A binder at this site on a fungal adenosine 5'-monophosphoramidase has to cover aromatic and aliphatic side chains on a set of strands while also satisfying the surrounding loops, which are rich in histidines and carry both acidic and basic groups. The binder here is a nanobody of 122 residues, numbered sequentially along its chain. All structures and binding effects described are model predictions, and none is an experimental finding.

Target sequence: MKVFESDKTYAFLDINPLSYGHALVIPKYHGAKLTDVPDEHLEELLPVASRIAKATGSENFNILQNNGRIAHQVVDHVHVHMIPKPNEEEGLGVGWPQQQGNKEKLTKLQEEIKSKI

Starting nanobody: QVQLQESGGGLVQAGGSLRLSCAASGNIFDAMLMGWYRQAPGKERELVAGIFVGDFPVYADSVKGRFTISRDNAKNTVYLQMNSLKPEDTAVYYCAVEYHSLSRSGENLSYWGQGTQVTVSS

Predicted structure:
């Protein structure tokens, strides 16, 4: 079910889709998580996903990339989902359990992140 | 429901070769990934080689060029040809079938064999 291939990137239709047109875009370079793949092998992933979304005529869709089993990753190779959302019932279902923010803790986290990236 | 049975493990000297087989007892044509994982003592299980749907193989960098994954659909079997073996390839090797790219509540998404020991001596 291949829909795209380049030197660095392979894309194909999911045969057990969440919605019609659900596609996967993967780097040819193997890494289990996004942080395991060098930047040069990640560069095409979103542009290719966008082209596939356009080709499917998807007005609404999700882009999803999971890292780790508790984050719902099943296959231990980086893959980017493009999941059409044709109506309220089909496609990716999500829950958004928000936490209460704490400004002091967030400021400390902000400083920590900025010092390490 | 699928059951997986590995064979072909054993003891081999460095530089040698082994061929692992994984026979499946159910339909594997709908699999998102058929693959081989390994777990060395004290290490996390890692994907070594896999075939994505559409026959696209991926390999861990540590085995690229030395290992080849292949599939025989008529025999419902996946193979791992391991050449130029090194002591660091010593591990239990597991065959796995993963039908879905995402986990869903209440579903068993991955099926595993019992594992086969590969020991590479210096």
């Amino acid at each position: 079910m291949k829909v795209f291939e380049s030197d660095k990137t392979y894309a194909f239709l999911d045969i057990n889709p969440l919605s019609y047109g659900h596609a996967l875009v993967i780097p040819k370079y193997h890494g289990a998580k996004l942080t395991d793949v060098p930047d040069e092998h990640l560069e095409e992933l979103l542009p290719v996903a966008s082209r596939i979304a356009k080709a499917t005529g998807s007005e609404n869709f999700n882009i999803l990339q999971n890292n780790g089993r508790i984050a719902h990753q099943v296959v231990d190779h980086v893959h980017v989902h493009m999941i059409p959302k044709p109506n309220e019932e089909e496609g990716l279902g999500v829950g958004w359990p928000q936490q209460q923010g704490n400004k002091e803790k967030l400021t400390k986290l902000q400083e920590e992140i900025k010092s390490k990236i | 429901q699928v059951q997986l049975q590995e064979s072909g493990g054993g003891l081999v000297q460095a530089g040698g070769s082994l061929r692992l087989s994984c026979a499946a007892s159910g339909n594997i044509f709908d699999a998102m990934l058929m693959g081989w994982y390994r777990q060395a003592p004290g290490k996390e299980r890692e994907l070594v080689a896999g075939i994505f749907v559409g026959d696209f193989p991926v390999y861990a960098d540590s085995v690229k060029g030395r290992f080849t994954i292949s599939r025989d659909n008529a025999k419902n079997t996946v193979y791992l040809q391991m050449n130029s073996l090194k002591p660091e390839d010593t591990a239990v090797y597991y065959c796995a079938v993963e039908y879905h790219s995402l986990s869903r509540s209440g579903e068993n998404l991955s099926y595993w064999g019992q594992g086969t020991q590969v020991t590479v001596s210096s």

At the outset, the binder's CDR1 and CDR2 lie against target Phe12, Leu24, Ile26 and Val75, its CDR3 reaches Asn16, Leu18, His72 and Val74, and its framework meets Tyr29, His30 and Asp76. Each trial mutates the template, meaning the best design so far, and is compared with it.

Trial 1 combines M32F, F52L and Y59F, which together are predicted to be inconsequential for binding. In CDR2, Leu52 keeps target His77 but gives up the contacts Phe52 makes with Phe12, Ile26 and Val75. In CDR1, Phe32 retains target Phe12 and Leu24 and trades Asp14 for Val75 and His79, so the new ring may compensate for the lost one. Binder position 59 only grazes target His30 either way. The template stays.

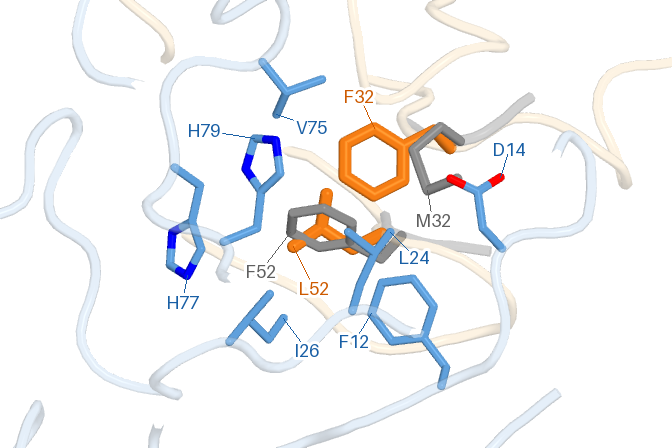
M32F and F52L near target Phe12, Ile26, Val75 and His77, with old side chains gray, new ones orange and target residues blue. The close-ups each come from a single predicted structure, whose polar contacts are dashed; the text goes by what most predictions agree on, which may be fewer bonds.

Trial 2, with F56L, Y99R and L102F, seems binding-neutral in the model and is not kept. Leu56 in CDR2 covers the same target Tyr10, Ile26 and Lys28 as the phenylalanine. In CDR3, position 99 bonds to target Asn16 through its backbone, which arginine supplies just as well. Phe102 holds target Leu18 and His81 but loses Leu64.

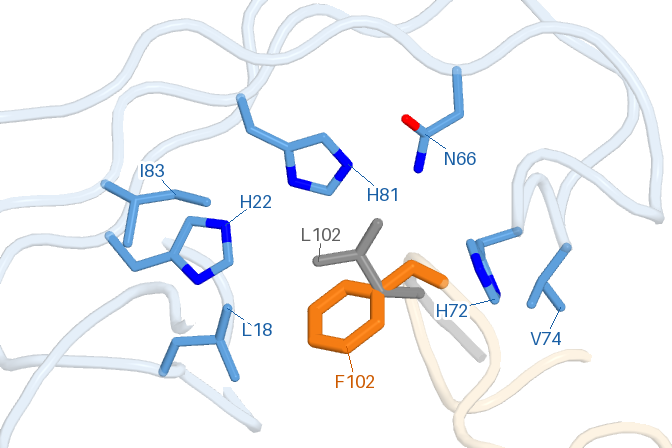
L102F among target Leu18, His22, Val74 and His81.

Trial 3, D30S, leaves predicted binding on par with the template, which is unchanged. Both side chains at this CDR1 position merely brush target Ile15 and Asn16, so the charge apparently contributes little in this pose. The hydrogen bond from framework Asp61 to target Tyr29 also disappears, at no evident cost.

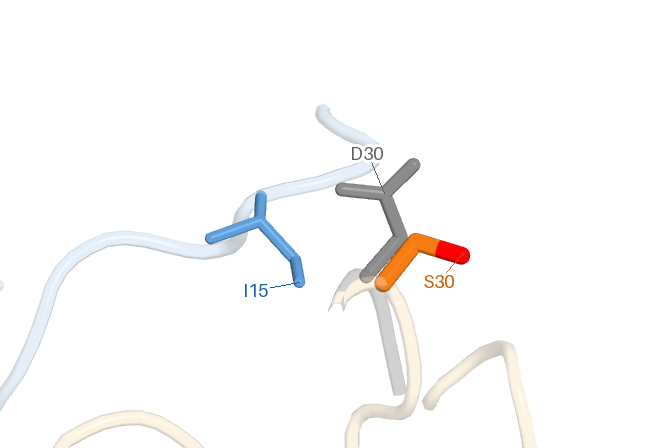
D30S beside target Ile15.

Trial 4 pairs D30Y with S110A, and computed affinity holds at about the template's level. Tyr30 is long enough to rest against target Ile15, while Ala110 in CDR3 loses the serine's faint contact with target Arg69 and Val74. The added hydrophobic contact brings no net benefit in this pairing, and neither mutation is carried forward.

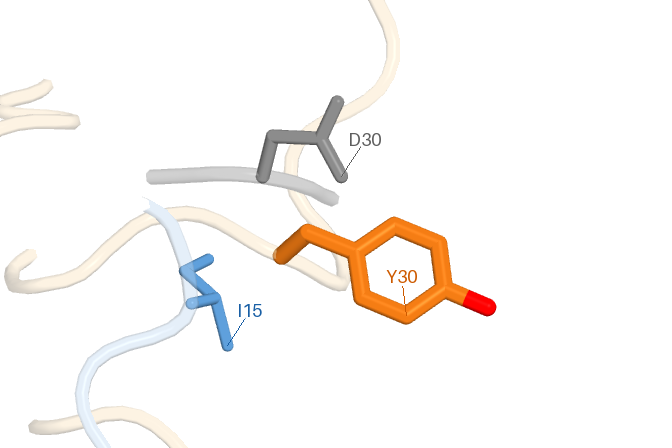
D30Y beside target Ile15.

Trial 5, Y59H, reads as a non-event for predicted binding. Histidine, like tyrosine, only skims target His30 from this edge of CDR2. The bond between binder Asp61 and target Tyr29 drops out again, suggesting that it is dispensable. The template stands.

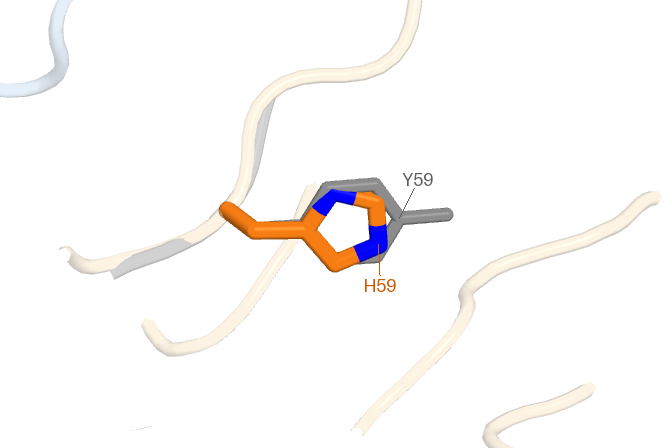
Y59H, with no target residue close enough to be drawn.

Trial 6 evaluates V58Y with H100Y, and the result is a looser predicted binder than the template. The pose shifts. Tyr58 in CDR2 meets target His30 where the valine met His77, and Tyr100 in CDR3 leaves target Asn16 for Phe12, Leu24, Val75 and His79. Binder Met32 loses target Asp14 and Leu24, and binder Leu33 loses Val75. The new bulk may displace existing packing, though neither tyrosine can be blamed alone. Both are dropped.

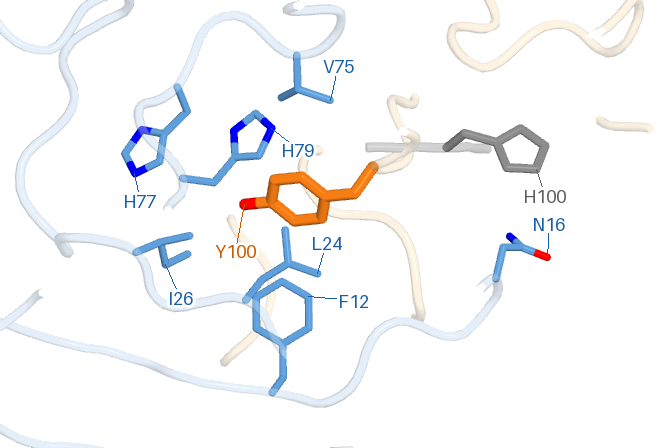
H100Y with target Phe12, Asn16, Leu24, Val75 and His79.

For binding to the target, L102Y in trial 7 is predicted to make little difference. Like phenylalanine here, tyrosine contacts target Leu18 and His81 but not Leu64. Its hydroxyl adds a hydrogen bond to the backbone of target Asn16, while binder Ser101 slips off Leu24. This pocket seems to accept a ring without rewarding it, and Leu102 remains.

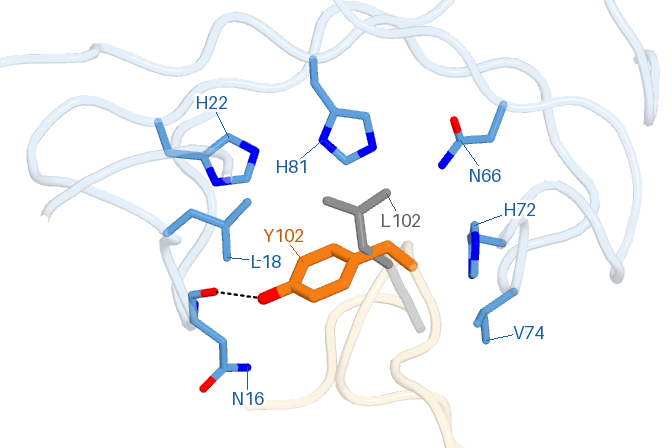
L102Y with target Asn16, Leu18, His22 and His81.

Trial 8, V53P, seems to help binding in the model. Valine at this CDR2 position touches target Phe12 and Ile15. Proline keeps Phe12, lets go of Ile15 and gains a backbone hydrogen bond to target Tyr10. Since proline has no amide hydrogen, its carbonyl must be the acceptor, and the ring plausibly holds the loop in a shape that presents it. This design becomes the template.

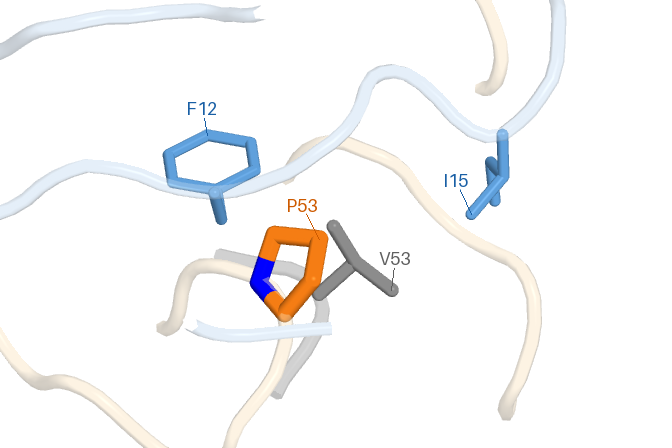
V53P beside target Phe12 and Ile15.

Trial 9, F52V, makes the binder inferior to the template in predicted binding. Phe52 spans target Phe12, Ile26, Val75 and His77, whereas the short valine reaches only Tyr10 and Phe12. Binder Ser101 also loses its backbone bond to target His79. The likely cause is an underfilled hydrophobic patch, this time without the Phe32 that accompanied leucine in trial 1. Phe52 stays.

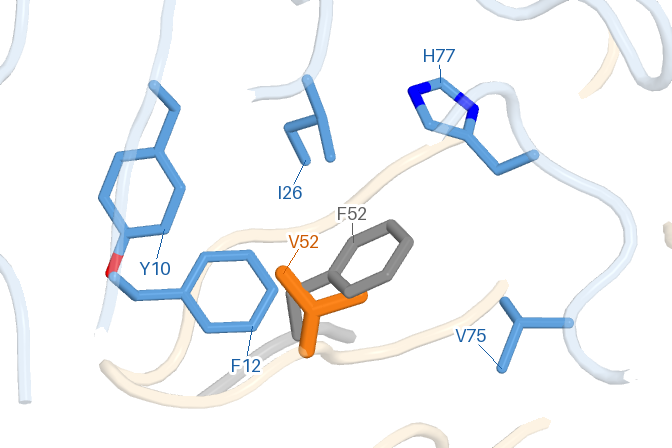
F52V with target Tyr10, Phe12, Ile26, Val75 and His77.

With R104P and S105N in trial 10, modelled affinity is retained. The original CDR3 residues have only a glancing contact with target His72, and their replacements have no steady contact at all. This stretch appears to contribute little directly, and the template is kept.

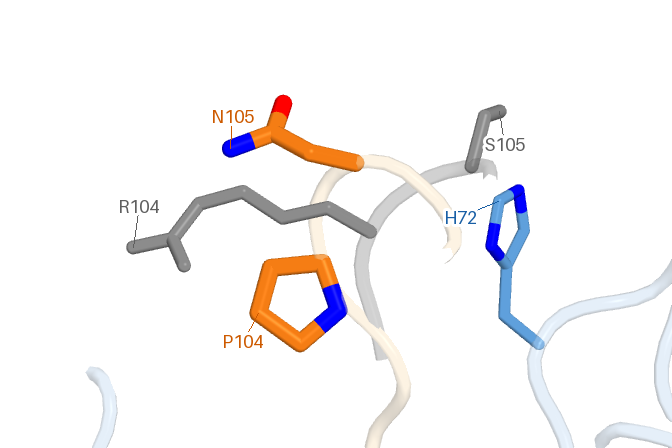
R104P and S105N near target His72.

Trial 11, S101H with S103Y, is a predicted loss for binding. Ser101 hydrogen-bonds to target Asp14 and, through its backbone, to His79. Histidine replaces these bonds with packing against Val75 and His79 and a backbone bond to Val74, keeping Leu24. Tyr103 lies against target Arg69 and His72 but forfeits the serine's backbone bonds to His72. Small residues probably let CDR3 seat its polar groups better, though the two effects are not separated. Both serines remain.

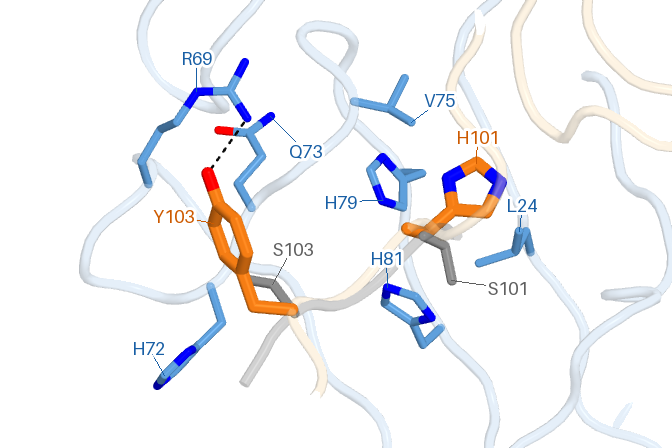
S101H and S103Y with target Leu24, Arg69, His72, Val75 and His79.

Trial 12 tests F52Q with H100N, giving a binder expected to hold the target more loosely. Gln52 exchanges all of the ring's packing for a hydrogen bond to target His79. Asn100 leaves target Asn16 to bond with Asp14, while binder Ser101 loses its own bond to Asp14. On target Asn16, binder Asp30 gains a bond and Tyr99 loses one. Given F52V, the uncovered hydrophobic patch is the likelier culprit. Neither mutation is kept.

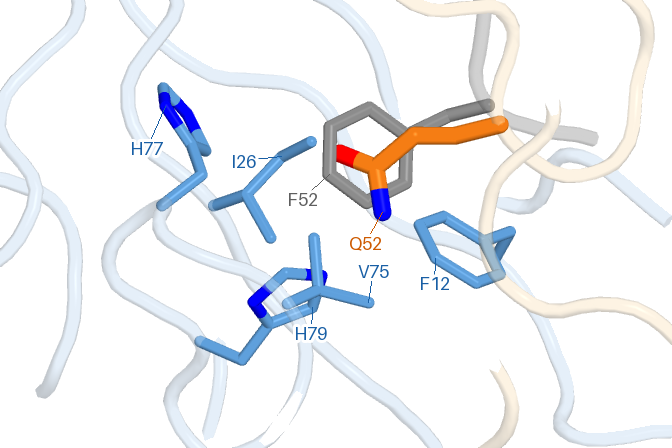
F52Q with target Phe12, Ile26, Val75, His77 and His79.

Trial 13 combines F29Y and H100D, which together are predicted to benefit binding. Phe29 in CDR1 has no steady contact, but binder Tyr29 settles against target Ile15. Asp100 sits close to target Asp14, a like-charge pairing that does not explain a gain. The pose shifts: binder Asp30 bonds to target Asn16 as Tyr99 lets go, and binder Met32 moves from Phe12 and Asp14 toward Val75. The reseated CDR1 may be responsible, but neither mutation is isolated. Both enter the template.

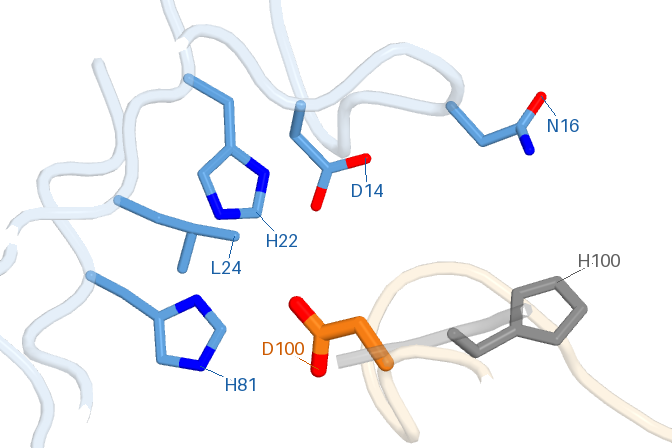
H100D with target Asp14, Asn16, His22, Leu24 and His81.

Trial 14 brings Y29I, F52M and G54T, and the set seems to hurt predicted binding. Ile29 scarcely reaches target Ile15, and Met52 keeps only His77 of the ring's partners. In CDR2, Thr54 forms hydrogen bonds to target Tyr10, which the glycine only brushed, and binder Asp100 gains one to His79. These bonds apparently fail to repay the lost aromatic packing, so the template stays.

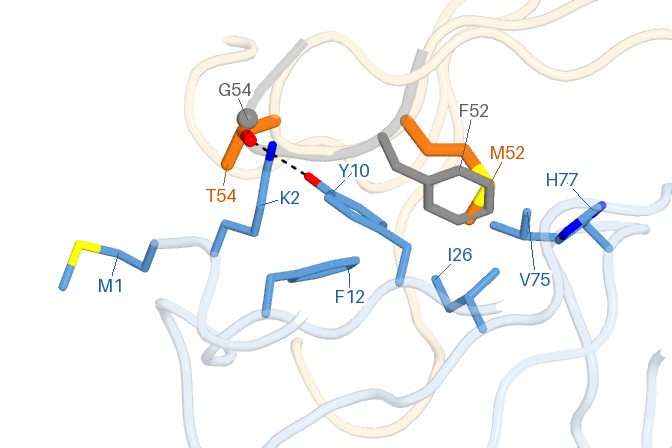
F52M and G54T with target Tyr10, Phe12, Ile26, Val75 and His77.

Trial 15, G54W with S101F, leaves the binder far inferior to the template in the model. Trp54 leans on target Met1 and Lys2. Ser101, which in this template bonds to the backbone of target His72, gives way to a ring against Phe12, Leu24, Val75 and His79, with a backbone bond to Val74. The pose shifts, and binder Tyr29 and Asp30 lose target Ile15 and Asn16. Rings at 100 or 101 also reach for this surface in trials 6 and 11, which suggests crowding, although the tryptophan may share the blame. Both are discarded.

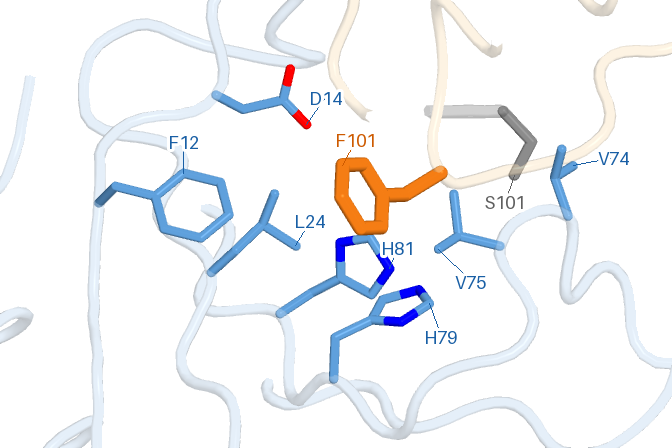
S101F with target Phe12, Leu24, Val74, Val75 and His79, the old binder laid onto the new pose.

With E98Q, G106L and S110D in trial 16, all in CDR3, predicted affinity improves over the template. Gln98 keeps the glutamate's contacts with target Val74 and Val75 and adds a hydrogen bond to the Val74 backbone, as an amide can donate where a carboxylate cannot. Asp110 turns a faint contact into a salt bridge with target Arg69 and also rests against Val74. Leu106 only grazes target His72. The polar pairings are the likely source of the gain, though neither is tested alone. All three mutations are kept.

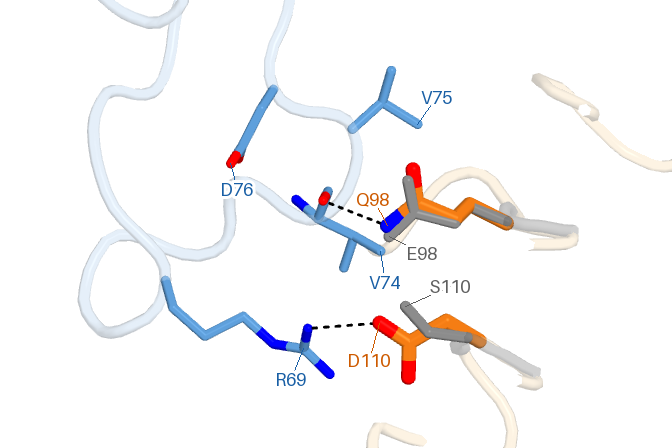
E98Q and S110D with target Arg69, Val74, Val75 and Asp76.

The best design overall carries F29Y, V53P, E98Q, H100D, G106L and S110D. It is predicted to bind far better than the starting nanobody, and its interface is modelled with confidence.

Final sequence: QVQLQESGGGLVQAGGSLRLSCAASGNIYDAMLMGWYRQAPGKERELVAGIFPGDFPVYADSVKGRFTISRDNAKNTVYLQMNSLKPEDTAVYYCAVQYDSLSRSLENLDYWGQGTQVTVSS

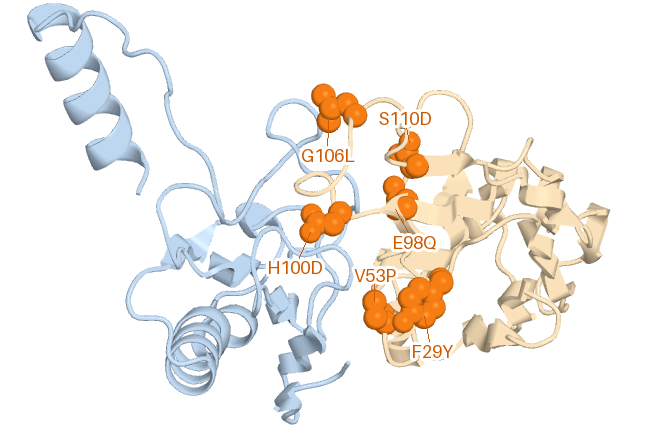
The final complex, with the target pale blue, the binder pale orange and side chains that differ from the start as orange spheres.

For this target, the predictions favor an aromatic ring at binder position 52, spanning target Phe12, Ile26, Val75 and His77, followed by a proline at 53 whose backbone bonds to Tyr10. Hydrophobic side chains at binder 32, 33, 56, 58 and 102 complete the cover, with leucine apparently sufficient at 56 and 102, while framework Tyr37 and Leu47 meet target Asp76. At the rim, the favored arrangement has a binder tyrosine at 29 against target Ile15, an aspartate at 30 bonding to Asn16, a neutral donor at 98 for the Val74 backbone and an acid at 110 facing Arg69. These rim assignments rest on combined mutations, and binder Asp100 next to target Asp14 is accommodated without being shown to help.

The predictions argue against shrinking binder Phe52 or making it polar without replacing its packing. They also disfavor designs with bulky rings at binder 54, 58, 100, 101 or 103, although each was tried only in combination, and the evidence recurs for the serine at 101. Binder positions 59, 104 and 105 appear to offer little. Additional contacts are not enough in themselves, and the favored ones leave the central hydrophobic packing in place.